Side-chain replacements in a nanobody directed at a bacterial pleckstrin homology domain

A lysine on a loop marked one edge of the site, beside a stretch of strands rich in leucine, isoleucine and valine. The target was a pleckstrin homology domain-containing protein from Humibacillus sp. DSM 29435, and the binder was a 121-residue nanobody. All structures and binding outcomes were computed, with no affinity measurements behind them.

Target sequence: MDRVGDVLTDDEDLVAIVATFQRLIAVTSRRLLLLEKSGDYSVIRNNQISSIEVSDGRGQEKFLKIYFGGGLSRTISVPGKRQATAIVSAAAR

Starting nanobody: QVQLQESGGGLVQAGGSLRLSCAASGRTSIIVLVGWYRQAPGKERELVATITIVGSTDYADSVRGRFTIARDNAKNTVYLQMNSLNPEDTAVYYCNAKLLFLRELSWDDYWGQGTQVTVSS

Backbone model:
């Protein structure tokens, strides 16, 4: 595997990004990345996502429940509808 | 190591314009979010404008319509165009970049040293 400099230009494109105070949510052409400020992370391959449910939180906050293989799911929060739409649209690619 | 360098500050008369630049250099990474912050004497640092790698922008209410943030990927530089400046815009302006390291599955924040903007009446 040859990775030099601008990693995204060779084999993976960044499609959407949402930053909150403690989490960076990135969707690439291949993966959804949940990167905590703590250093913890989750990686979900786009082709393993079966559906995403969007629901309301407090104020403008939205929750995304991401379903993937084997009945597993992960719920994340984003600050608003624009951010939720960006993630859902990027993951559907 | 990544370094951020702000430039373009200075003294300007009220109603005037300035363009700030934030250039990143050093270790190769993906610059995914750039923000401009400002801090006036005796006040807390506040967010002014942000731009993502995909071009999405956001602005503080106090600058919306007067300031424009833009990205020049060829120069690896982010700009803040500041129009219709007034004395309330006087502050040290800082750029902040959130960098993504895809190989390490990590991210971090980097800050510039700041550039002074002074608006005289």
């Amino acid at each position: 595997m040859d990775r030099v400099g601008d990693v995204l230009t060779d084999d993976e494109d960044l499609v959407a990004i949402v930053a909150t105070f403690q989490r960076l949510i990135a969707v690439t052409s291949r993966r959804l990345l949940l990167l905590e400020k703590s250093g913890d992370y989750s990686v979900i391959r786009n082709n393993q996502i079966s559906s995403i449910e969007v629901s309301d939180g407090r104020g403008q906050e939205k929750f995304l429940k991401i379903y993937f293989g084997g009945g597993l799911s992960r719920t994340i929060s984003v600050p608003g509808k624009r951010q939720a739409t960006a993630i859902v649209s990027a993951a559907a690619r | 190591q990544v370094q951020l360098q702000e430039s373009g500050g200075g003294l300007v008369q009220a109603g005037g314009s300035l363009r700030l630049s934030c250039a990143a250099s050093g270790r190769t990474s993906i610059i995914v979010l750039v923000g401009w912050y400002r801090q006036a004497p005796g006040k807390e640092r506040e967010l002014v404008a942000t731009i993502t790698i995909v071009g999405s922008t956001d602005y503080a209410d106090s600058v919306r319509g007067r300031f424009t943030i833009a990205r020049d990927n060829a120069k690896n530089t982010v700009y803040l165009q500041m129009n219709s400046l007034n004395p309330e815009d006087t502050a040290v302006y800082y750029c902040n970049a959130k960098l993504l390291f895809l190989r390490e599955l990590s991210w971090d924040d980097y800050w510039g040293q700041g550039t002074q903007v002074t608006v005289s009446s």

Residues were numbered sequentially along each chain, without an antibody numbering scheme. Each mutant was made from the running best, initially the starting nanobody, and compared with it. All replacements were in the binder.

Mutant 1 combined L102F and D109S in CDR3. L102 had rested against target V7 and L8, and D109 had formed a salt bridge with target K37. Its predicted association with the target was disfavored relative to the running best. No reliable pose emerged. The ring may have fitted the aliphatic patch poorly, while serine gave up the charge facing the lysine.

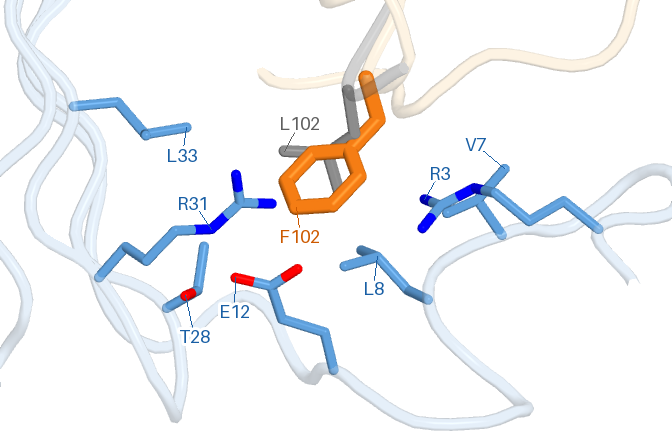
L102F near target V7, L8 and L33, laid onto the earlier pose, with the old side chain gray, the new one orange and target residues blue. Throughout, dashed lines are the polar contacts of just the one model drawn; the text counts only contacts that most of the models share.

Mutant 2 carried V54W and W107K. V54 in CDR2 had grazed target L14 and V15, while W107 in CDR3 had lain against target R23, L24, L35 and K37 and hydrogen-bonded to the L35 backbone. According to the model, the pair likely diminished binding. The complex was poorly defined. Lysine removed a broad aromatic face and brought positive charge toward two basic target residues, a plausible cost, although the bulk added at 54 could also have mattered.

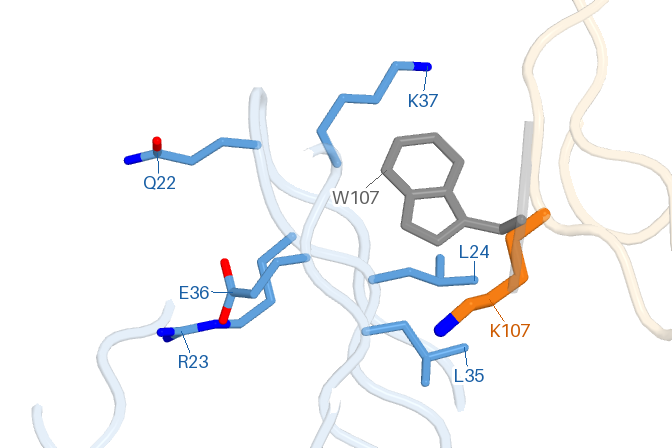
W107K laid onto the earlier pose, with target R23, L24, L35 and K37.

Mutant 3 paired R103W, at a CDR3 position without a persistent target contact, with D109Y, at the aspartate bridging to target K37. It showed a loss in predicted affinity and could not be placed with confidence. Losing the acid may have contributed, but the contacts offered no explanation at position 103.

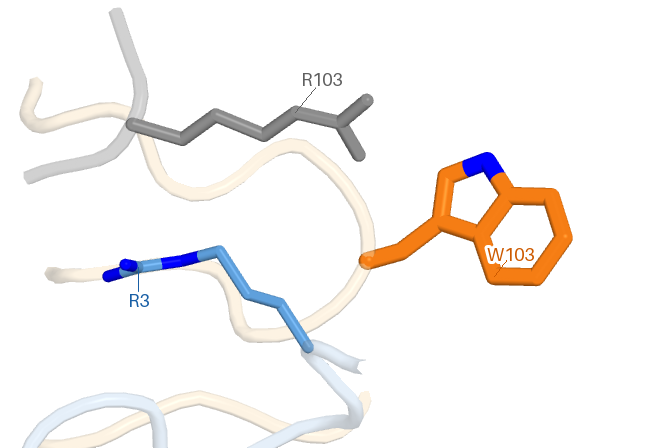
R103W laid onto the earlier pose, near target R3.

Mutant 4 introduced W107Y at the tryptophan lying against target L24 and L35, and D109E at the partner of target K37. The binder was expected to attach less firmly. Its orientation remained uncertain. Both replacements were conservative, but tyrosine has a smaller ring system and may not have reproduced the packing and hydrogen bond of the indole.

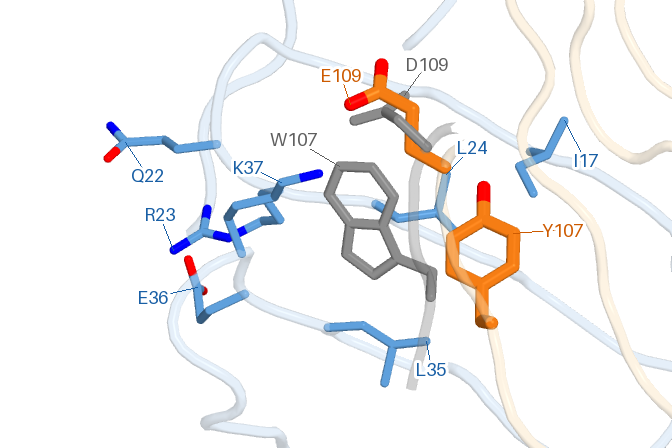
W107Y and D109E laid onto the earlier pose, with target R23, L24, L35 and K37.

Mutant 5 joined L105K to W107F. L105 in CDR3 had sat on target L33, Y41 and V43, and W107 had supplied the hydrogen bond to target L35. For predicted binding, the combination was harmful. No dependable arrangement was found. Lysine probably suited the nonpolar patch badly, and phenylalanine lacks a side-chain hydrogen-bond donor.

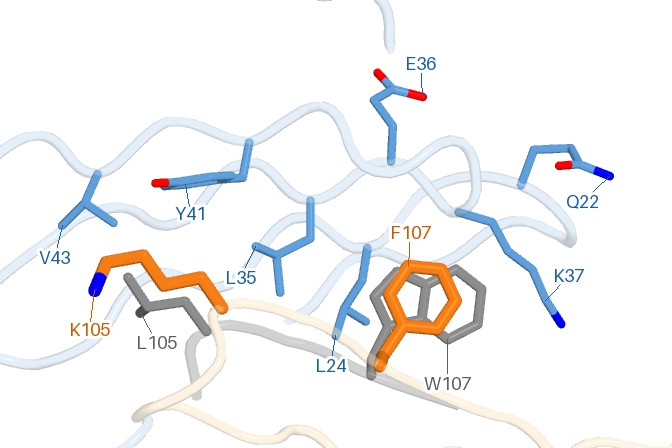
W107F and L105K, with target L24, L35, K37, Y41 and V43.

Mutant 6 altered two CDR3 aspartates through D108N and D109E, both having formed salt bridges with target K37. The modelled association was less favorable than that of the running best. Its geometry was unresolved. Neutralizing position 108 may have weakened the attraction to the lysine, though that effect was not separated from the lengthening of 109.

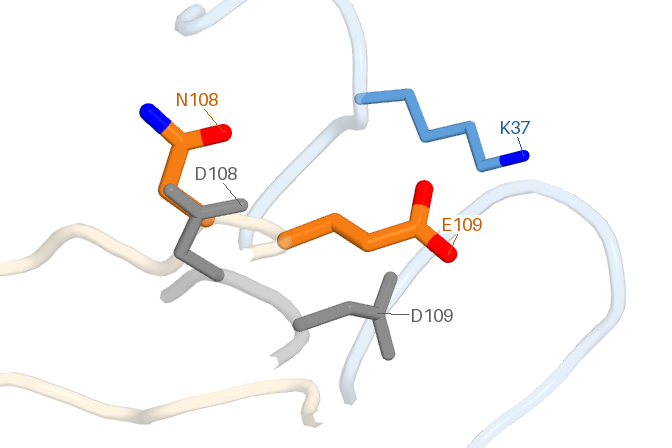
D108N and D109E beside target K37.

Mutant 7 contained R103D and W107Y. R103 had made no lasting target contact, whereas W107 had spanned target R23, L24, L35 and K37. The calculations indicated that the pair likely weakened binding, and they gave no trustworthy pose. Tyrosine at 107 had now fared poorly with two different partners, suggesting that one ring was an inadequate substitute for the indole.

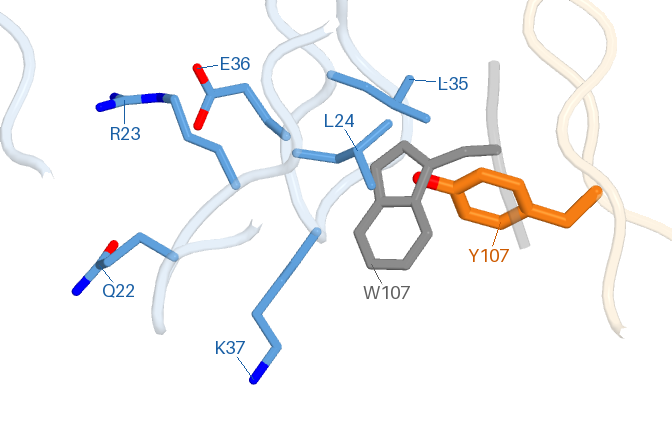
W107Y among target Q22, R23, L24, L35 and K37.

Mutant 8 introduced L33D and L105E. Binder L33 in CDR1 had only brushed target A19, and binder L105 had covered target L33, Y41 and V43. The result was a drop in computed affinity, without a well-defined complex. Both replacements directed carboxylates toward nonpolar surface, where shedding their water would probably be costly.

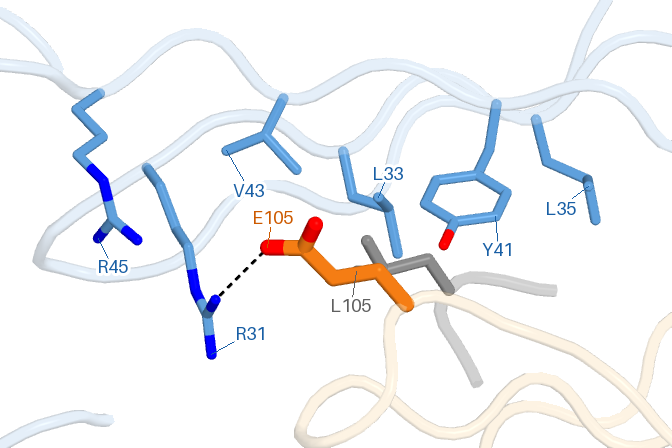
L105E with target R31, L33, Y41 and V43.

Mutant 9 combined I30F in CDR1 with L100Y in CDR3. I30 had touched target L8, and L100 had lain against target L14 and L24. This binder was predicted to hold the target less tightly. Its placement was unreliable, perhaps because one or both rings crowded space suited to smaller aliphatic side chains.

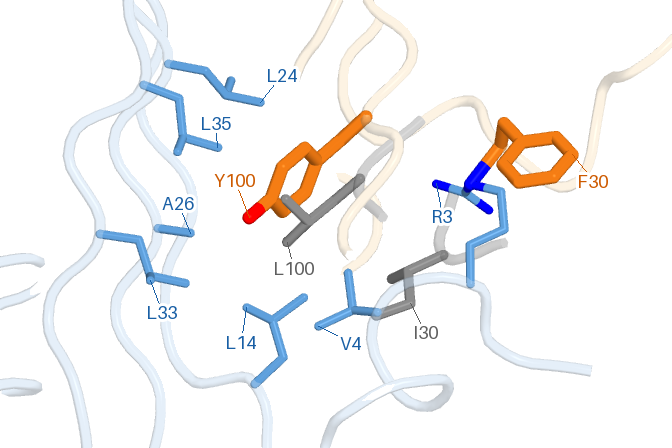
L100Y and I30F, with target V4, L14, L24 and L35.

Mutant 10 paired I53V with D109E. I53 in CDR2 had rested on target L14, and D109 had bridged to target K37. For predicted binding, the pair was beneficial, and both replacements passed into the new running best. V53 contacted target I17 as well as L14, whereas E109 only skimmed K37. The shorter valine may have let CDR2 settle against the target, although neither replacement was tested alone. Glutamate at 109 was evidently tolerable here, which pointed to its partners in mutants 4 and 6 as the likelier liabilities.

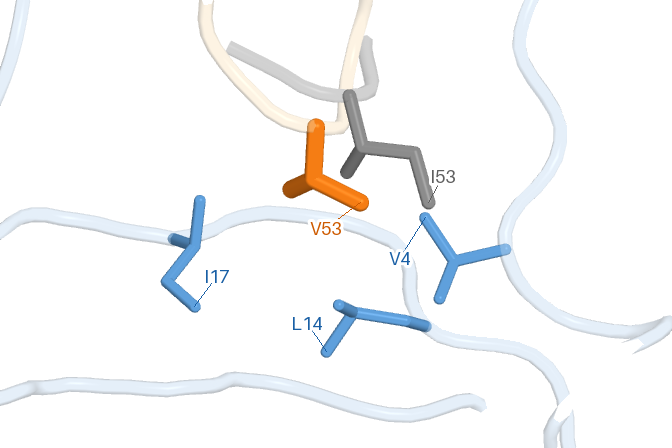
I53V with target V4, L14 and I17.

Mutant 11 carried L105K and E109N. In the running best, L105 lay on target L33 and Y41, and E109 was at the margin of contact with target K37. Predicted association was strongly disfavored, and no convincing pose was obtained. A charge at 105 again seemed ill suited to the hydrophobic patch, and the loss of the acid at 109 may have added to the cost.

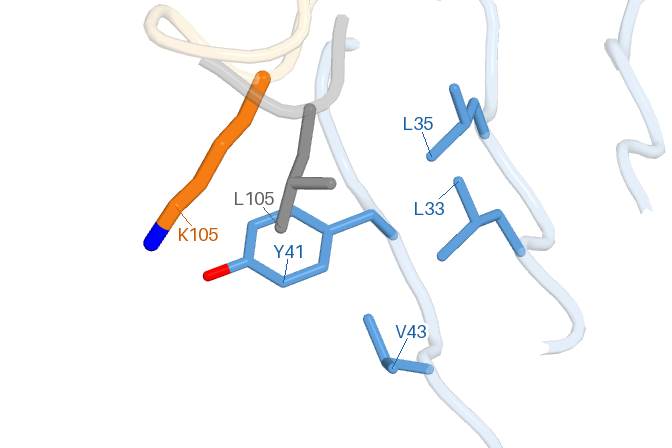
L105K laid onto the earlier pose, with target L33, L35, Y41 and V43.

Mutant 12 combined L102Q, at the leucine touching target L8, with D108Y, at the aspartate bridging to target K37. By the model's account, these likely diminished binding greatly. The interface could not be defined. A polar amide in place of a greasy contact and the removal of a salt bridge were both plausible causes.

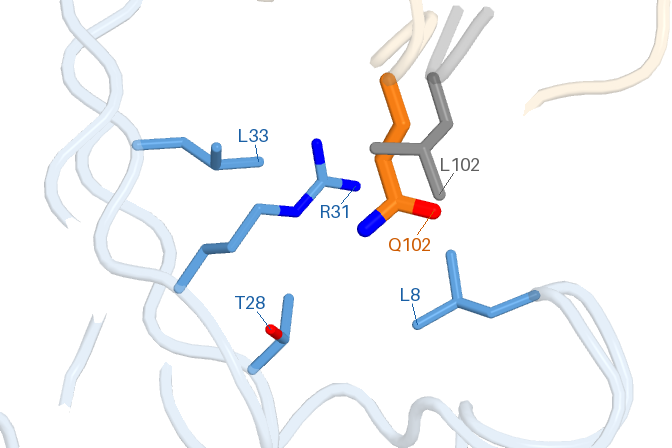
L102Q laid onto the earlier pose, near target L8, R31 and L33.

Mutant 13 introduced L102Y at the same contact with target L8, together with E109N at the glancing contact with target K37. It showed a large loss in predicted affinity and had no settled orientation. Like phenylalanine, tyrosine may have been the wrong shape for position 102, but each ring had been accompanied by the loss of the acid at 109.

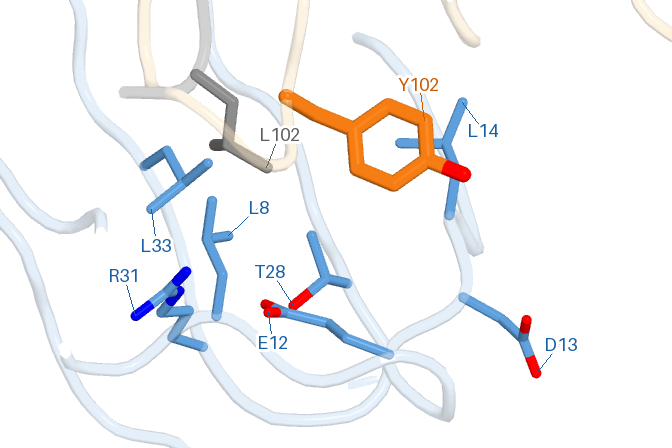
L102Y with target L8, E12, L14, R31 and L33.

Mutant 14 joined V53A to L102P. V53 had contacted target L14 and I17, and L102 had contacted target L8. The binder was expected to attach far less firmly. Its pose was indeterminate. Both replacements reduced hydrophobic reach, and proline may also have distorted the CDR3 backbone.

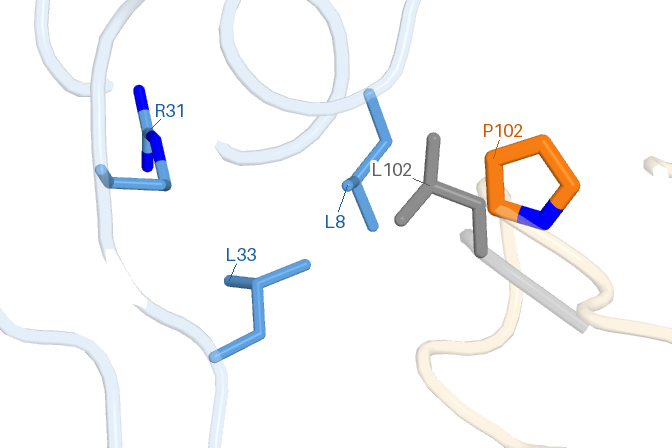
L102P near target L8, R31 and L33.

Mutant 15 carried V32L and L105F. V32 in CDR1 had fitted against target I17 and L24, and L105 against target L33 and Y41. For modelled binding, the combination was very harmful. No secure placement resulted. Both positions stayed hydrophobic but grew, so crowding at one of them was a possible cause.

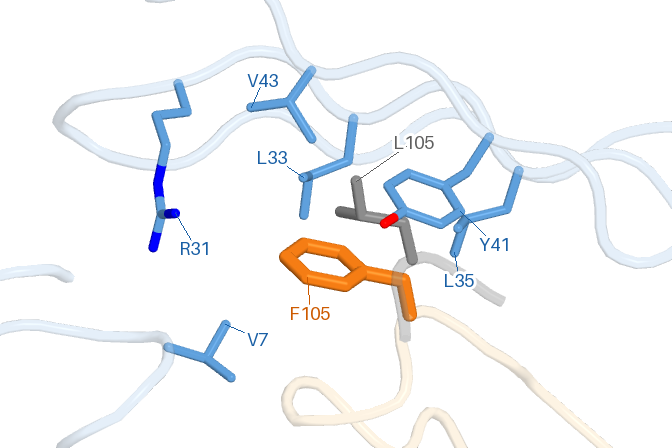
L105F with target L33, L35, Y41 and V43.

Mutant 16 paired K98W and W107N in CDR3. K98 had leaned on target A19, and W107 had retained its packing around target L24 and its hydrogen bond to target L35. The computed association was much less favorable than that of the running best, with no credible pose. Asparagine can donate a hydrogen bond but covers little surface, and a tryptophan at 98 apparently did not compensate.

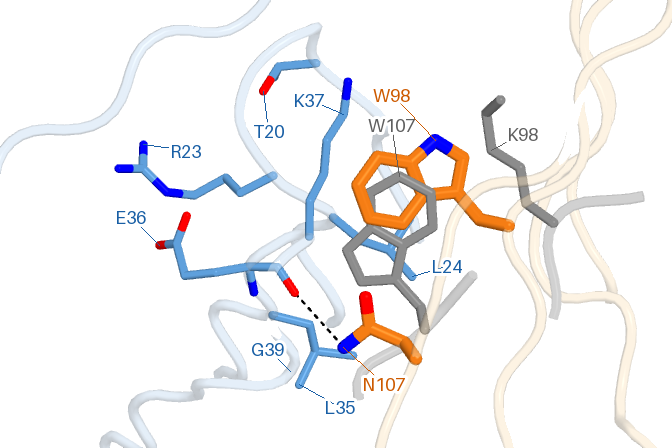
W107N and K98W, with target T20, R23, L24, L35 and K37.

Mutant 17 combined I51L, at a CDR2 position lacking a stable target contact, with E109D, at the glutamate that grazed target K37. The model suggested that the pair likely reduced binding. L51 still made no consistent contact, D109 regained the salt bridge with K37, and binder I30 lost its contacts with target V7 and L8. Restoring the bridge was thus not enough, and the isomer at 51 may have shifted the neighboring loops.

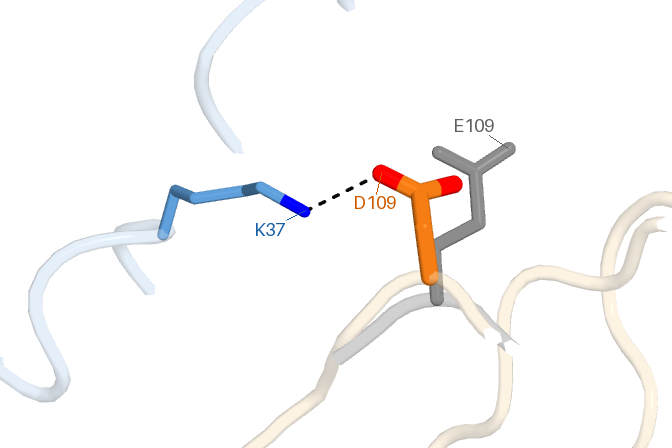
E109D beside target K37.

Mutant 18 contained L100Y and W107M. L100 had touched target L24, and W107 had lain across target R23, L24, L35 and K37. The outcome was a steep fall in predicted affinity, and the complex was again ill defined. Flexible methionine offers neither the flat face nor the donor of an indole, and tyrosine may have been too bulky at 100.

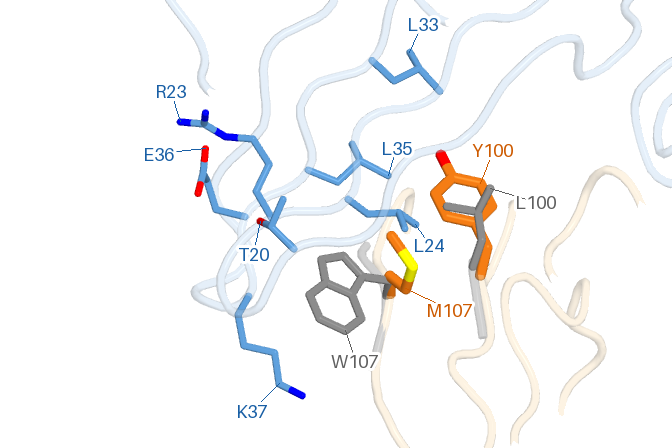
W107M and L100Y laid onto the earlier pose, with target R23, L24, L35 and K37.

Mutant 19 introduced L33I and L105F. Binder L33 had no regular target contact in the running best, and L105 sat on target L33 and Y41. The binder was predicted to attach much more firmly, and both replacements were kept. I33 met target I17, V18 and A19, while F105 covered target L33, Y41 and V43. Binder V54 gained contact with target L14 and W107 with target Q22, although binder I30 left target V7 and L8. The branched isoleucine and the larger ring probably improved the hydrophobic fit, but their shares could not be separated. Since L105F also appeared in mutant 15, that loss more likely reflected V32L, or a need for I33 alongside the ring.

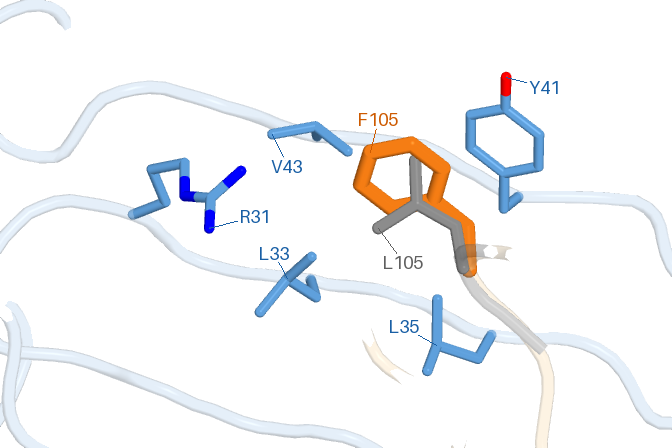
L105F against target L33, Y41 and V43, with R31 and L35 also drawn.

Mutant 19 was the best design overall, carrying L33I, I53V, L105F and D109E. Its predicted binding was far better than that of the starting nanobody, and its interface was modelled with moderate confidence.

Final nanobody: QVQLQESGGGLVQAGGSLRLSCAASGRTSIIVIVGWYRQAPGKERELVATITVVGSTDYADSVRGRFTIARDNAKNTVYLQMNSLNPEDTAVYYCNAKLLFLREFSWDEYWGQGTQVTVSS

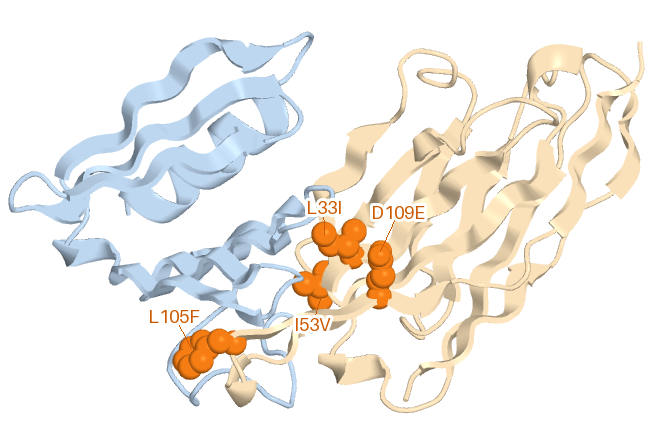
The final complex, with the target pale blue, the binder pale orange and side chains differing from the start as orange spheres.

The predictions favored closely fitted hydrophobic side chains, with the caveat that every replacement was tested in a pair. Tryptophan was preferred at binder position 107, where it packed against target Q22, R23, L24, L35 and K37 and hydrogen-bonded to the L35 backbone; every mutant replacing it fared worse. Position 105 called for a nonpolar group over target L33, Y41 and V43, with phenylalanine favored in the company of I33. Leucines suited position 100, against target L24, and position 102, against target V7, L8 and L33. Compact branched residues at binder positions 32, 33 and 53 served CDR1 and CDR2, with V32 and I33 both meeting target I17 and V53 finally lying against target M1.

Acidic residues were favored at the rim. Binder D108 was retained, although E109 made the salt bridge to target K37 in the final model. Binder D58 paired with target R82 and hydrogen-bonded to target Q83, while binder R64 left a like charge near R82 whose cost was untested. The predictions argued against replacing W107, placing charge at 105 or an acid at 33, enlarging 32 or 100, putting aromatic, polar or proline residues at 102, and neutralizing the acids facing target K37.